A phenylalanine on one of the target's helices sits at the heart of this site, with side chains from both of the binder's contacting helices gathered around it. The target is a C2 domain-containing protein from Pancrustacea, possibly just one domain of it, and our design is a minibinder of 92 residues.

The target sequence: MLAFVMSSDDFTLGEIHLELTLTKGQLEVVVSSARGLPSAASGQDPDTYVKTYLKEGERRIHKRKTRVTKHSRRPKFNQTLRYGAQDALGRSLLVMVWERQRGFEHNQGIGVAEISLAKLEQGQRPLVGWYRLLPVSSVMRVDSDSGDSTR

The starting binder: MPSLREQLKEQIKALFAAAARNPRVARRLQRKHARVGRLLAFSFDDIVAAMERSGGDNDLLRNPEAMAKLREVFRQVGLSDADFDETVRAVQ

A model of the two together, with the target as the first chain:
């Protein structure tokens, strides 16, 4: 009799590691790595990148992107994305993990984290840690990222 | 006492174990194991939310919205509604 065994890892979109620092001039977002990402639809390890926005209510502005990291469910991005400190004030940071698709399909959002910047604005130490990825629909309507170069 | 998320994980595992008692279904699930995992990863928080909206009852089988999401996982890996219905009967 064949058996089908499921792992607890089959129930998560994963986590993303971030280091957020607010200086007098800049918000620095170090996108370090992710872990526990789902496999691609093919069953292979996915190609992924991270897109960030500043968010105020339902408004999303100042898109930034990392390069694509290929073939990993535990990508190491190690990239710093920057915002002007004035642009960050009073807003939250939206961090989205995207899966790059090939051919005629649009890239797919894997998950999202929304991080309050209030503690940084109050002069607290950098925020460093793992953030759980939630379904993109839980925070916002999903944008197509196919060919988008708007900033 | 285990959390709602832990209870749901165990109930979903039991559902798929019941499905796998049918050798044809077991073979399909094994061939599509990565896709099943992906589909569950994308669905689980939605299933949790559906259970939370119904309030107080942690029984997966009595939540139509949650069960509809699991039926769709079956469909997406090539299993029929009849396969799903048989599985639900077998897990009870």
């Amino acid at each position: 009799m064949l058996a089908f065994v499921m792992s607890s890892d089959d129930f998560t979109l994963g986590e993303i590691h971030l280091e957020l620092t607010l200086t007098k001039g800049q918000l620095e977002v170090v996108v370090s790595s992710a872990r526990g990402l789902p496999s691609a639809a093919s069953g292979q390890d996915p190609d992924t990148y991270v897109k960030t926005y500043l968010k105020e209510g339902e408004r999303r502005i100042h898109k930034r992107k990392t390069r694509v990291t290929k073939h990993s469910r535990r990508p190491k991005f190690n990239q710093t994305l920057r915002y002007g400190a004035q642009d960050a004030l009073g807003r939250s940071l939206l961090v989205m993990v995207w899966e790059r698709q090939r051919g005629f399909e649009h890239n797919q959002g894997i998950g999202v984290a929304e991080i309050s910047l209030a503690k940084l604005e109050q002069g607290q130490r950098p925020l460093v840690g793992w953030y759980r990825l939630l379904p993109v629909s839980s925070v916002m309507r999903v944008d197509s990222d196919s060919g988008d170069s708007t900033r | 006492m285990p959390s709602l998320r832990e209870q749901l994980k165990e109930q979903i595992k039991a559902l798929f174990a019941a499905a796998a008692r049918n050798p044809r279904v077991a073979r399909r699930l094994q061939r599509k194991h990565a896709r099943v995992g992906r589909l569950l990863a994308f669905s689980f928080d939605d299933i949790v939310a559906a259970m939370e909206r119904s309030g107080g009852d942690n029984d997966l089988l009595r939540n139509p919205e949650a069960m509809a999401k699991l039926r769709e996982v079956f469909r997406q890996v090539g299993l029929s509604d009849a396969d799903f219905d048989e599985t639900v009967r077998a897990v009870q």

That phenylalanine is the target's Phe11, and Phe4 and Met6, on a neighboring loop, extend the nonpolar surface. All structures here are models, and every effect on binding is a computed estimate that no experiment has checked. Each variant is compared with the running best, initially the starting binder.

## Position 21, proline

We begin in the binder's first helix, with proline in place of Arg21. Predicted binding is essentially unchanged. The arginine only grazes the target's Met1, and the proline has no lasting contact, so there seems little to lose here. Arg21 stays.

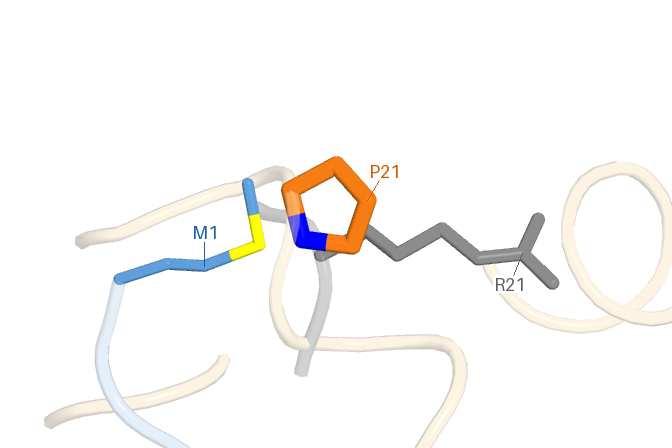
Proline (orange) in place of the binder's Arg21 (gray), with the target's Met1 in blue. Each close-up shows one of several predicted models, with close polar atoms joined by dashes; the text counts only contacts that most of the models share.

## Position 44, proline

In the second helix, proline in place of Phe44 ranks far lower. The original ring rests against the target's Phe11, whereas the variant cannot be placed on the target with confidence. Proline removes an aromatic contact and may also distort the helix; we cannot separate the two effects.

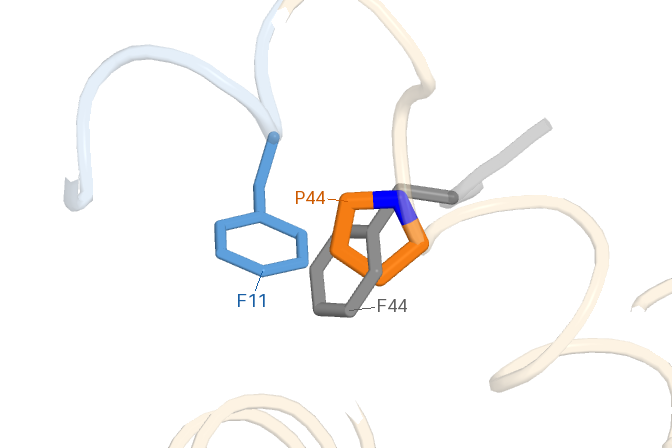
Proline in place of Phe44, laid onto the earlier design's pose, with the target's Phe11.

## Position 37, tyrosine

With tyrosine in place of Gly37, the design ranks about the same. Glycine, in the second helix, just brushes the target's Asp10. Tyrosine lies against the target's Phe4, Met6 and Asp10 and hydrogen-bonds to the backbone of Val5. But the binder's Ala41 loses its backbone hydrogen bond with Asp10, so gain and loss may cancel. We keep the glycine.

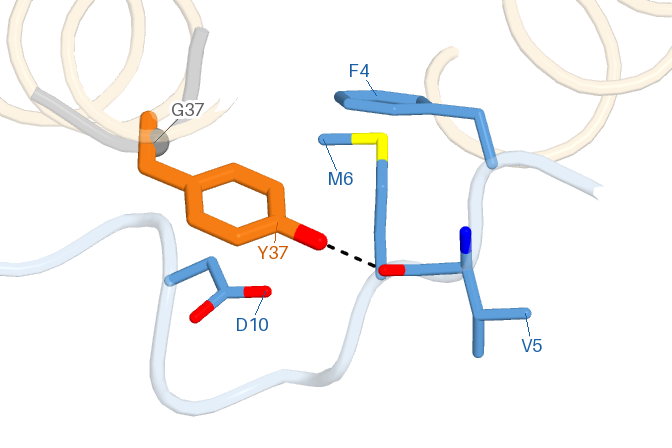
Tyrosine in place of Gly37, with the target's Phe4, Val5, Met6 and Asp10.

## Position 20, valine

Valine in place of Ala20, in the first helix, leaves predicted affinity about where it was. The larger side chain turns a glancing touch on the target's Phe4 into proper packing. That added contact brings no evident benefit, and the substitution is not carried forward.

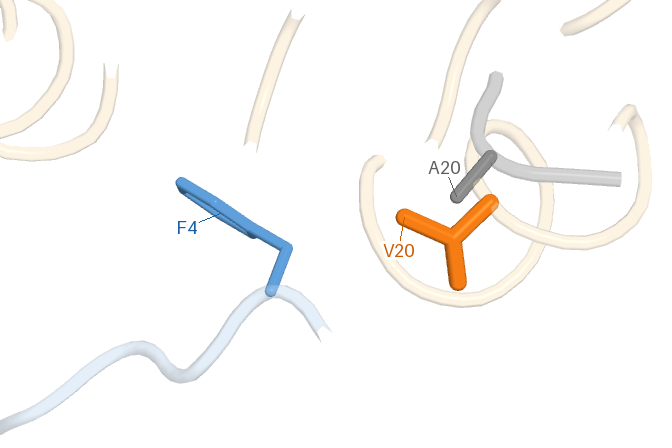
Valine in place of Ala20, beside the target's Phe4.

## Position 33, glutamate

Next comes glutamate in place of His33, and predicted affinity falls sharply. The histidine, on the second helix, sits against the target's Phe4; with glutamate, no reliable bound arrangement emerges. A likely reason is that a carboxylate, which is costly to strip of water, suits this aromatic surface poorly.

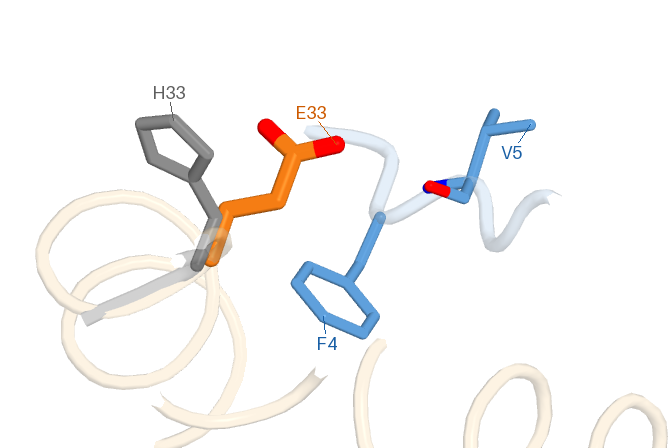
Glutamate in place of His33, laid onto the earlier design's pose, with the target's Phe4 and Val5.

## Position 45, threonine

Threonine in place of Asp45 makes little difference to the ranking. This second-helix aspartate forms a salt bridge with the target's Arg132 and leans on its Pro135. Threonine keeps only the proline contact, which suggests that the salt bridge contributes little overall. The running best retains Asp45.

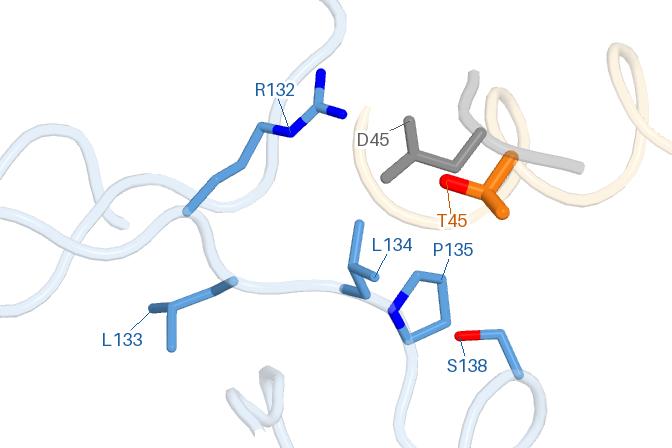
Threonine in place of Asp45, with the target's Arg132, Leu133, Leu134 and Pro135.

## Position 41, tryptophan

With tryptophan in place of the binder's Ala41, predicted binding is greatly reduced. The alanine sits where the second helix comes close enough for a backbone-to-backbone hydrogen bond with the target's Asp10. The variant has no trustworthy pose, probably because so close an approach leaves no room for an indole ring.

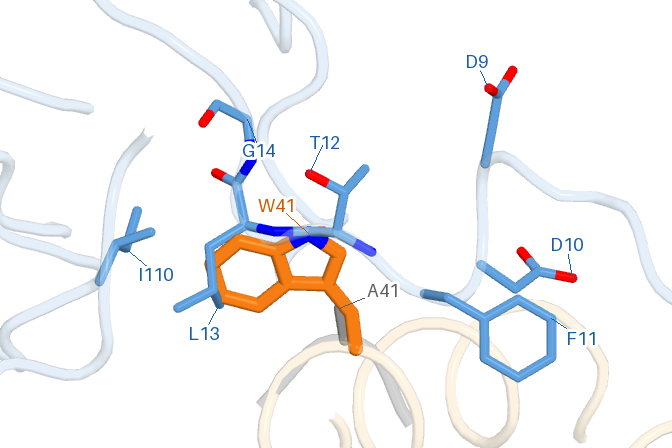
Tryptophan in place of the binder's Ala41, laid onto the earlier design's pose, with the target's Asp9 through Gly14 and Ile110.

## Position 29, isoleucine

Isoleucine in place of Leu29 ranks far lower. The leucine, in the second helix, presses against the target's Phe4, and with its isomer the binder's placement becomes uncertain. Both are hydrophobic, so shape is the likelier issue: isoleucine branches nearer the backbone, which can alter packing and is less favorable in a helix.

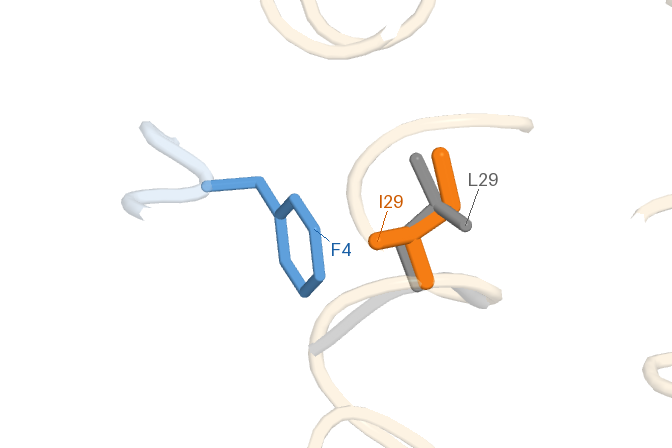
Isoleucine in place of Leu29, laid onto the earlier design's pose, with the target's Phe4.

## Position 43, tyrosine

When we put tyrosine in place of Ser43, predicted affinity falls. This second-helix serine has no persistent contact with the target, yet the variant no longer docks convincingly. The contacts do not explain the result.

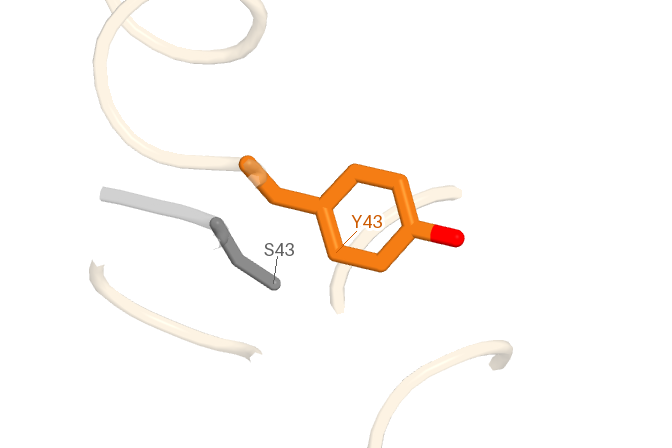
Tyrosine in place of Ser43, with no target residue near enough to be drawn.

## Position 35, glutamine

With glutamine in place of Arg35, predicted binding is improved. From the second helix, arginine only skims the target's Ala41. Glutamine hydrogen-bonds to the backbone of the target's Ser42 and settles against Gly43, while the binder's Arg38 gains contact with the target's Pro38. A neutral amide appears well matched to this loop's backbone. This variant becomes the running best.

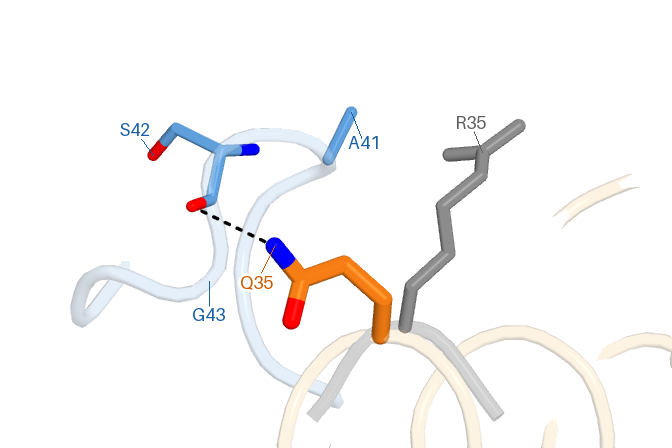
Glutamine in place of Arg35, with the target's Ala41, Ser42 and Gly43.

## Position 35, glutamate

Glutamate in place of the new Gln35 ranks lower. The hydrogen bond to the target's Ser42 and the contact with Gly43 give way to a faint touch on its Ala41. Glutamate has nearly glutamine's shape, but it is charged and cannot donate a hydrogen bond. Since arginine also does less well, the loop seems to prefer a neutral donor of glutamine's length. Gln35 stays.

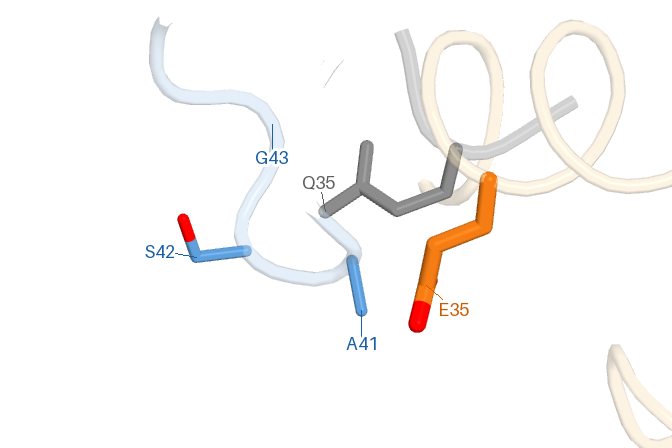
Glutamate in place of Gln35, with the target's Ala41, Ser42 and Gly43.

## Position 41, serine

Now take serine in place of the binder's Ala41: predicted affinity rises. The backbone hydrogen bond with the target's Asp10 survives, and serine adds hydrogen bonds to the backbone of the target's Asp9 and Thr12, along with packing against Pro38. A small hydroxyl apparently fits where tryptophan does not, and finds polar partners there. Ser41 joins Gln35 in the running best.

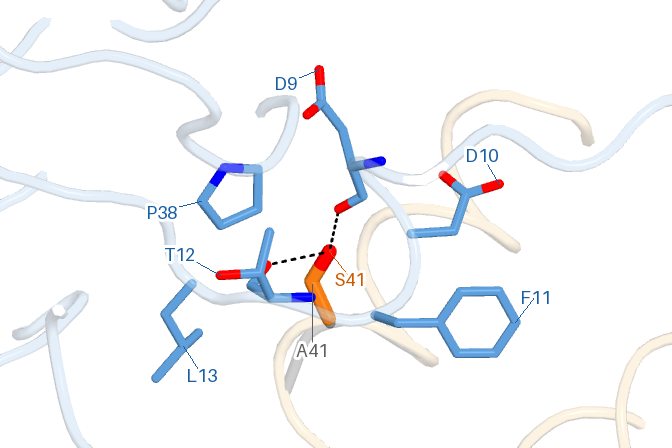
Serine in place of the binder's Ala41, with the target's Asp9 through Leu13 and Pro38.

## Position 9, glutamine

Back in the first helix, glutamine in place of Lys9 ranks higher. Both side chains lie against the target's Phe11, and elsewhere the binder's Arg38 loses its packing against the target's Ser39. Removing a charge beside a nonpolar patch might help, but the contacts offer no clear explanation. We carry Gln9 forward.

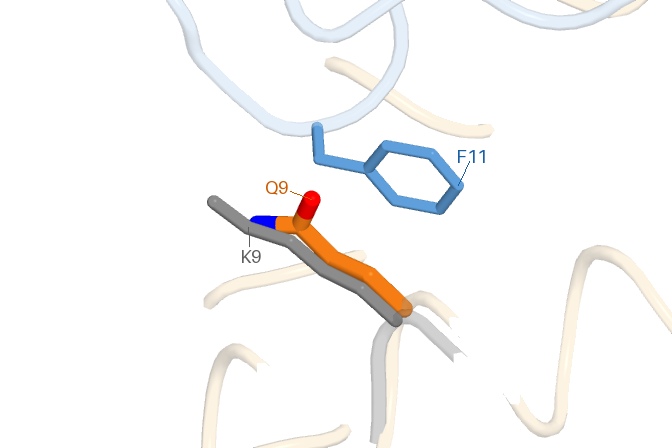
Glutamine in place of Lys9, beside the target's Phe11.

## Position 26, arginine

Arginine in place of Ala26 reduces predicted binding severely. The alanine, in the second helix, makes no stable contact with the target, and the variant has no dependable binding mode. A long, charged side chain might crowd the target's N-terminus or disturb the binder itself, though that is conjecture.

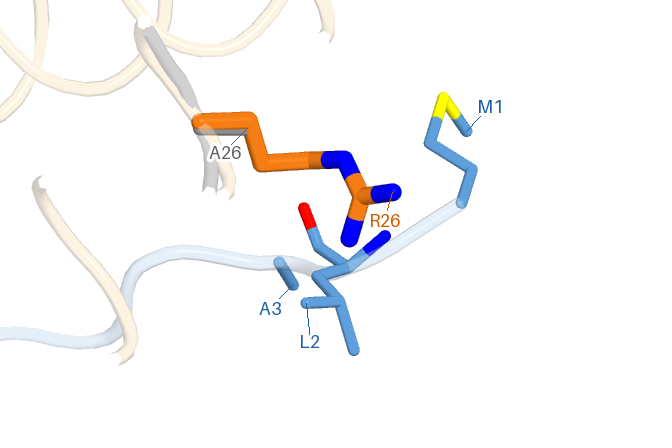
Arginine in place of Ala26, laid onto the earlier design's pose, with the target's Met1, Leu2 and Ala3.

## Position 13, tyrosine

With tyrosine in place of Lys13, the design ranks far lower. Either residue reaches from the first helix to the target's Met6 and Phe11. What disappears is a hydrogen bond that the running best makes between its His33 and the backbone of the target's Val5. The rigid ring may nudge that loop out of position, although this alone may not account for so large a drop.

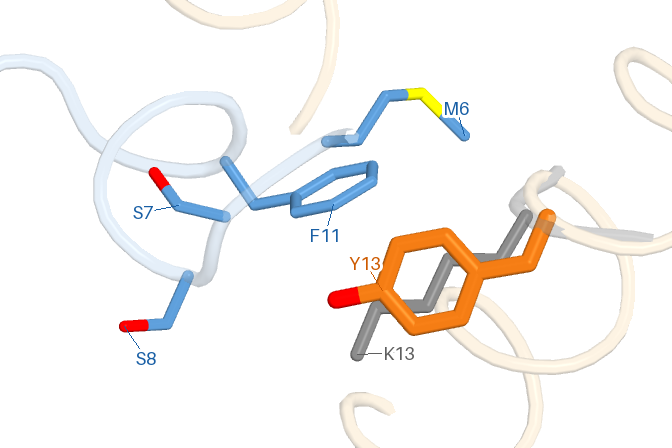
Tyrosine in place of Lys13, with the target's Met6, Ser7, Ser8 and Phe11.

## Position 9, phenylalanine

Put phenylalanine in place of Gln9, and predicted affinity falls steeply. Glutamine rests on the target's Phe11, but the new ring meets the target's Leu13, Leu134 and Pro135, with the binder in a different pose. The original arrangement seems to accommodate flexible lysine or glutamine better than a bulky aromatic group.

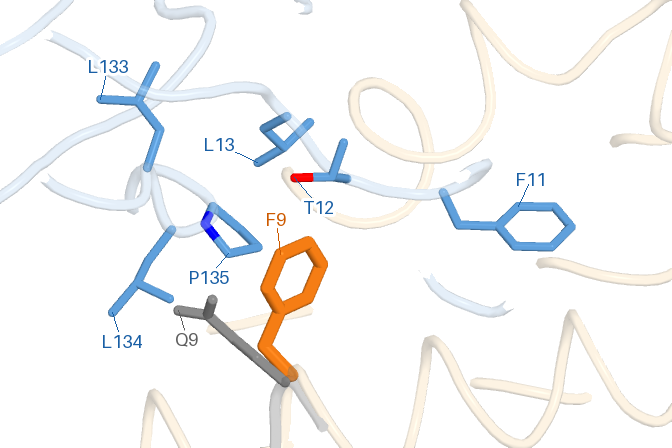
Phenylalanine in place of Gln9, with the old binder laid onto the new pose and the target's Phe11, Leu13, Leu134 and Pro135.

## What the predictions favor

The overall best design carries Gln9, Gln35 and Ser41. It ranks far higher than the start, and its interface is predicted with confidence.

Its sequence: MPSLREQLQEQIKALFAAAARNPRVARRLQRKHAQVGRLLSFSFDDIVAAMERSGGDNDLLRNPEAMAKLREVFRQVGLSDADFDETVRAVQ

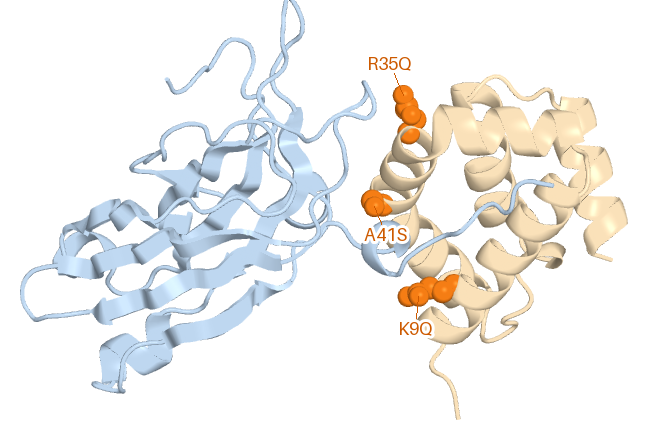
The whole final complex, with the target in pale blue, the binder in pale orange and the side chains that differ from the start as orange spheres.

The predictions favor a binder that fits closely around the target's nonpolar side chains. The binder's Gln9, Ile12, Lys13 and Phe44 surround the target's Phe11. Its Phe16, Leu29, His33 and Val36 cover the target's Phe4, while Lys13, Phe16 and Leu40 meet Met6. Among the residues tried, the preference is for phenylalanine at 44, leucine at 29, histidine at 33, and flexible side chains at 9 and 13.

Around that core, the models reward modest, neutral side chains that hydrogen-bond to the target's backbone: glutamine at 35 and serine at 41. The binder's Arg38 pairs with the target's Glu99, and its Phe42 contacts the target's Leu13, Pro38 and Ile110, though no variant tests either. The salt bridge from Asp45 appears dispensable.

The substitutions to avoid, on these predictions, are the large aromatic rings tried at binder positions 9, 13, 41 and 43, glutamate at 33 or 35, isoleucine at 29, arginine at 26 and proline at 44. Extra packing at 20 or 37 earns no clear gain. This target is expected to favor keeping the nonpolar fit intact and adding well-placed hydrogen bonds beside it.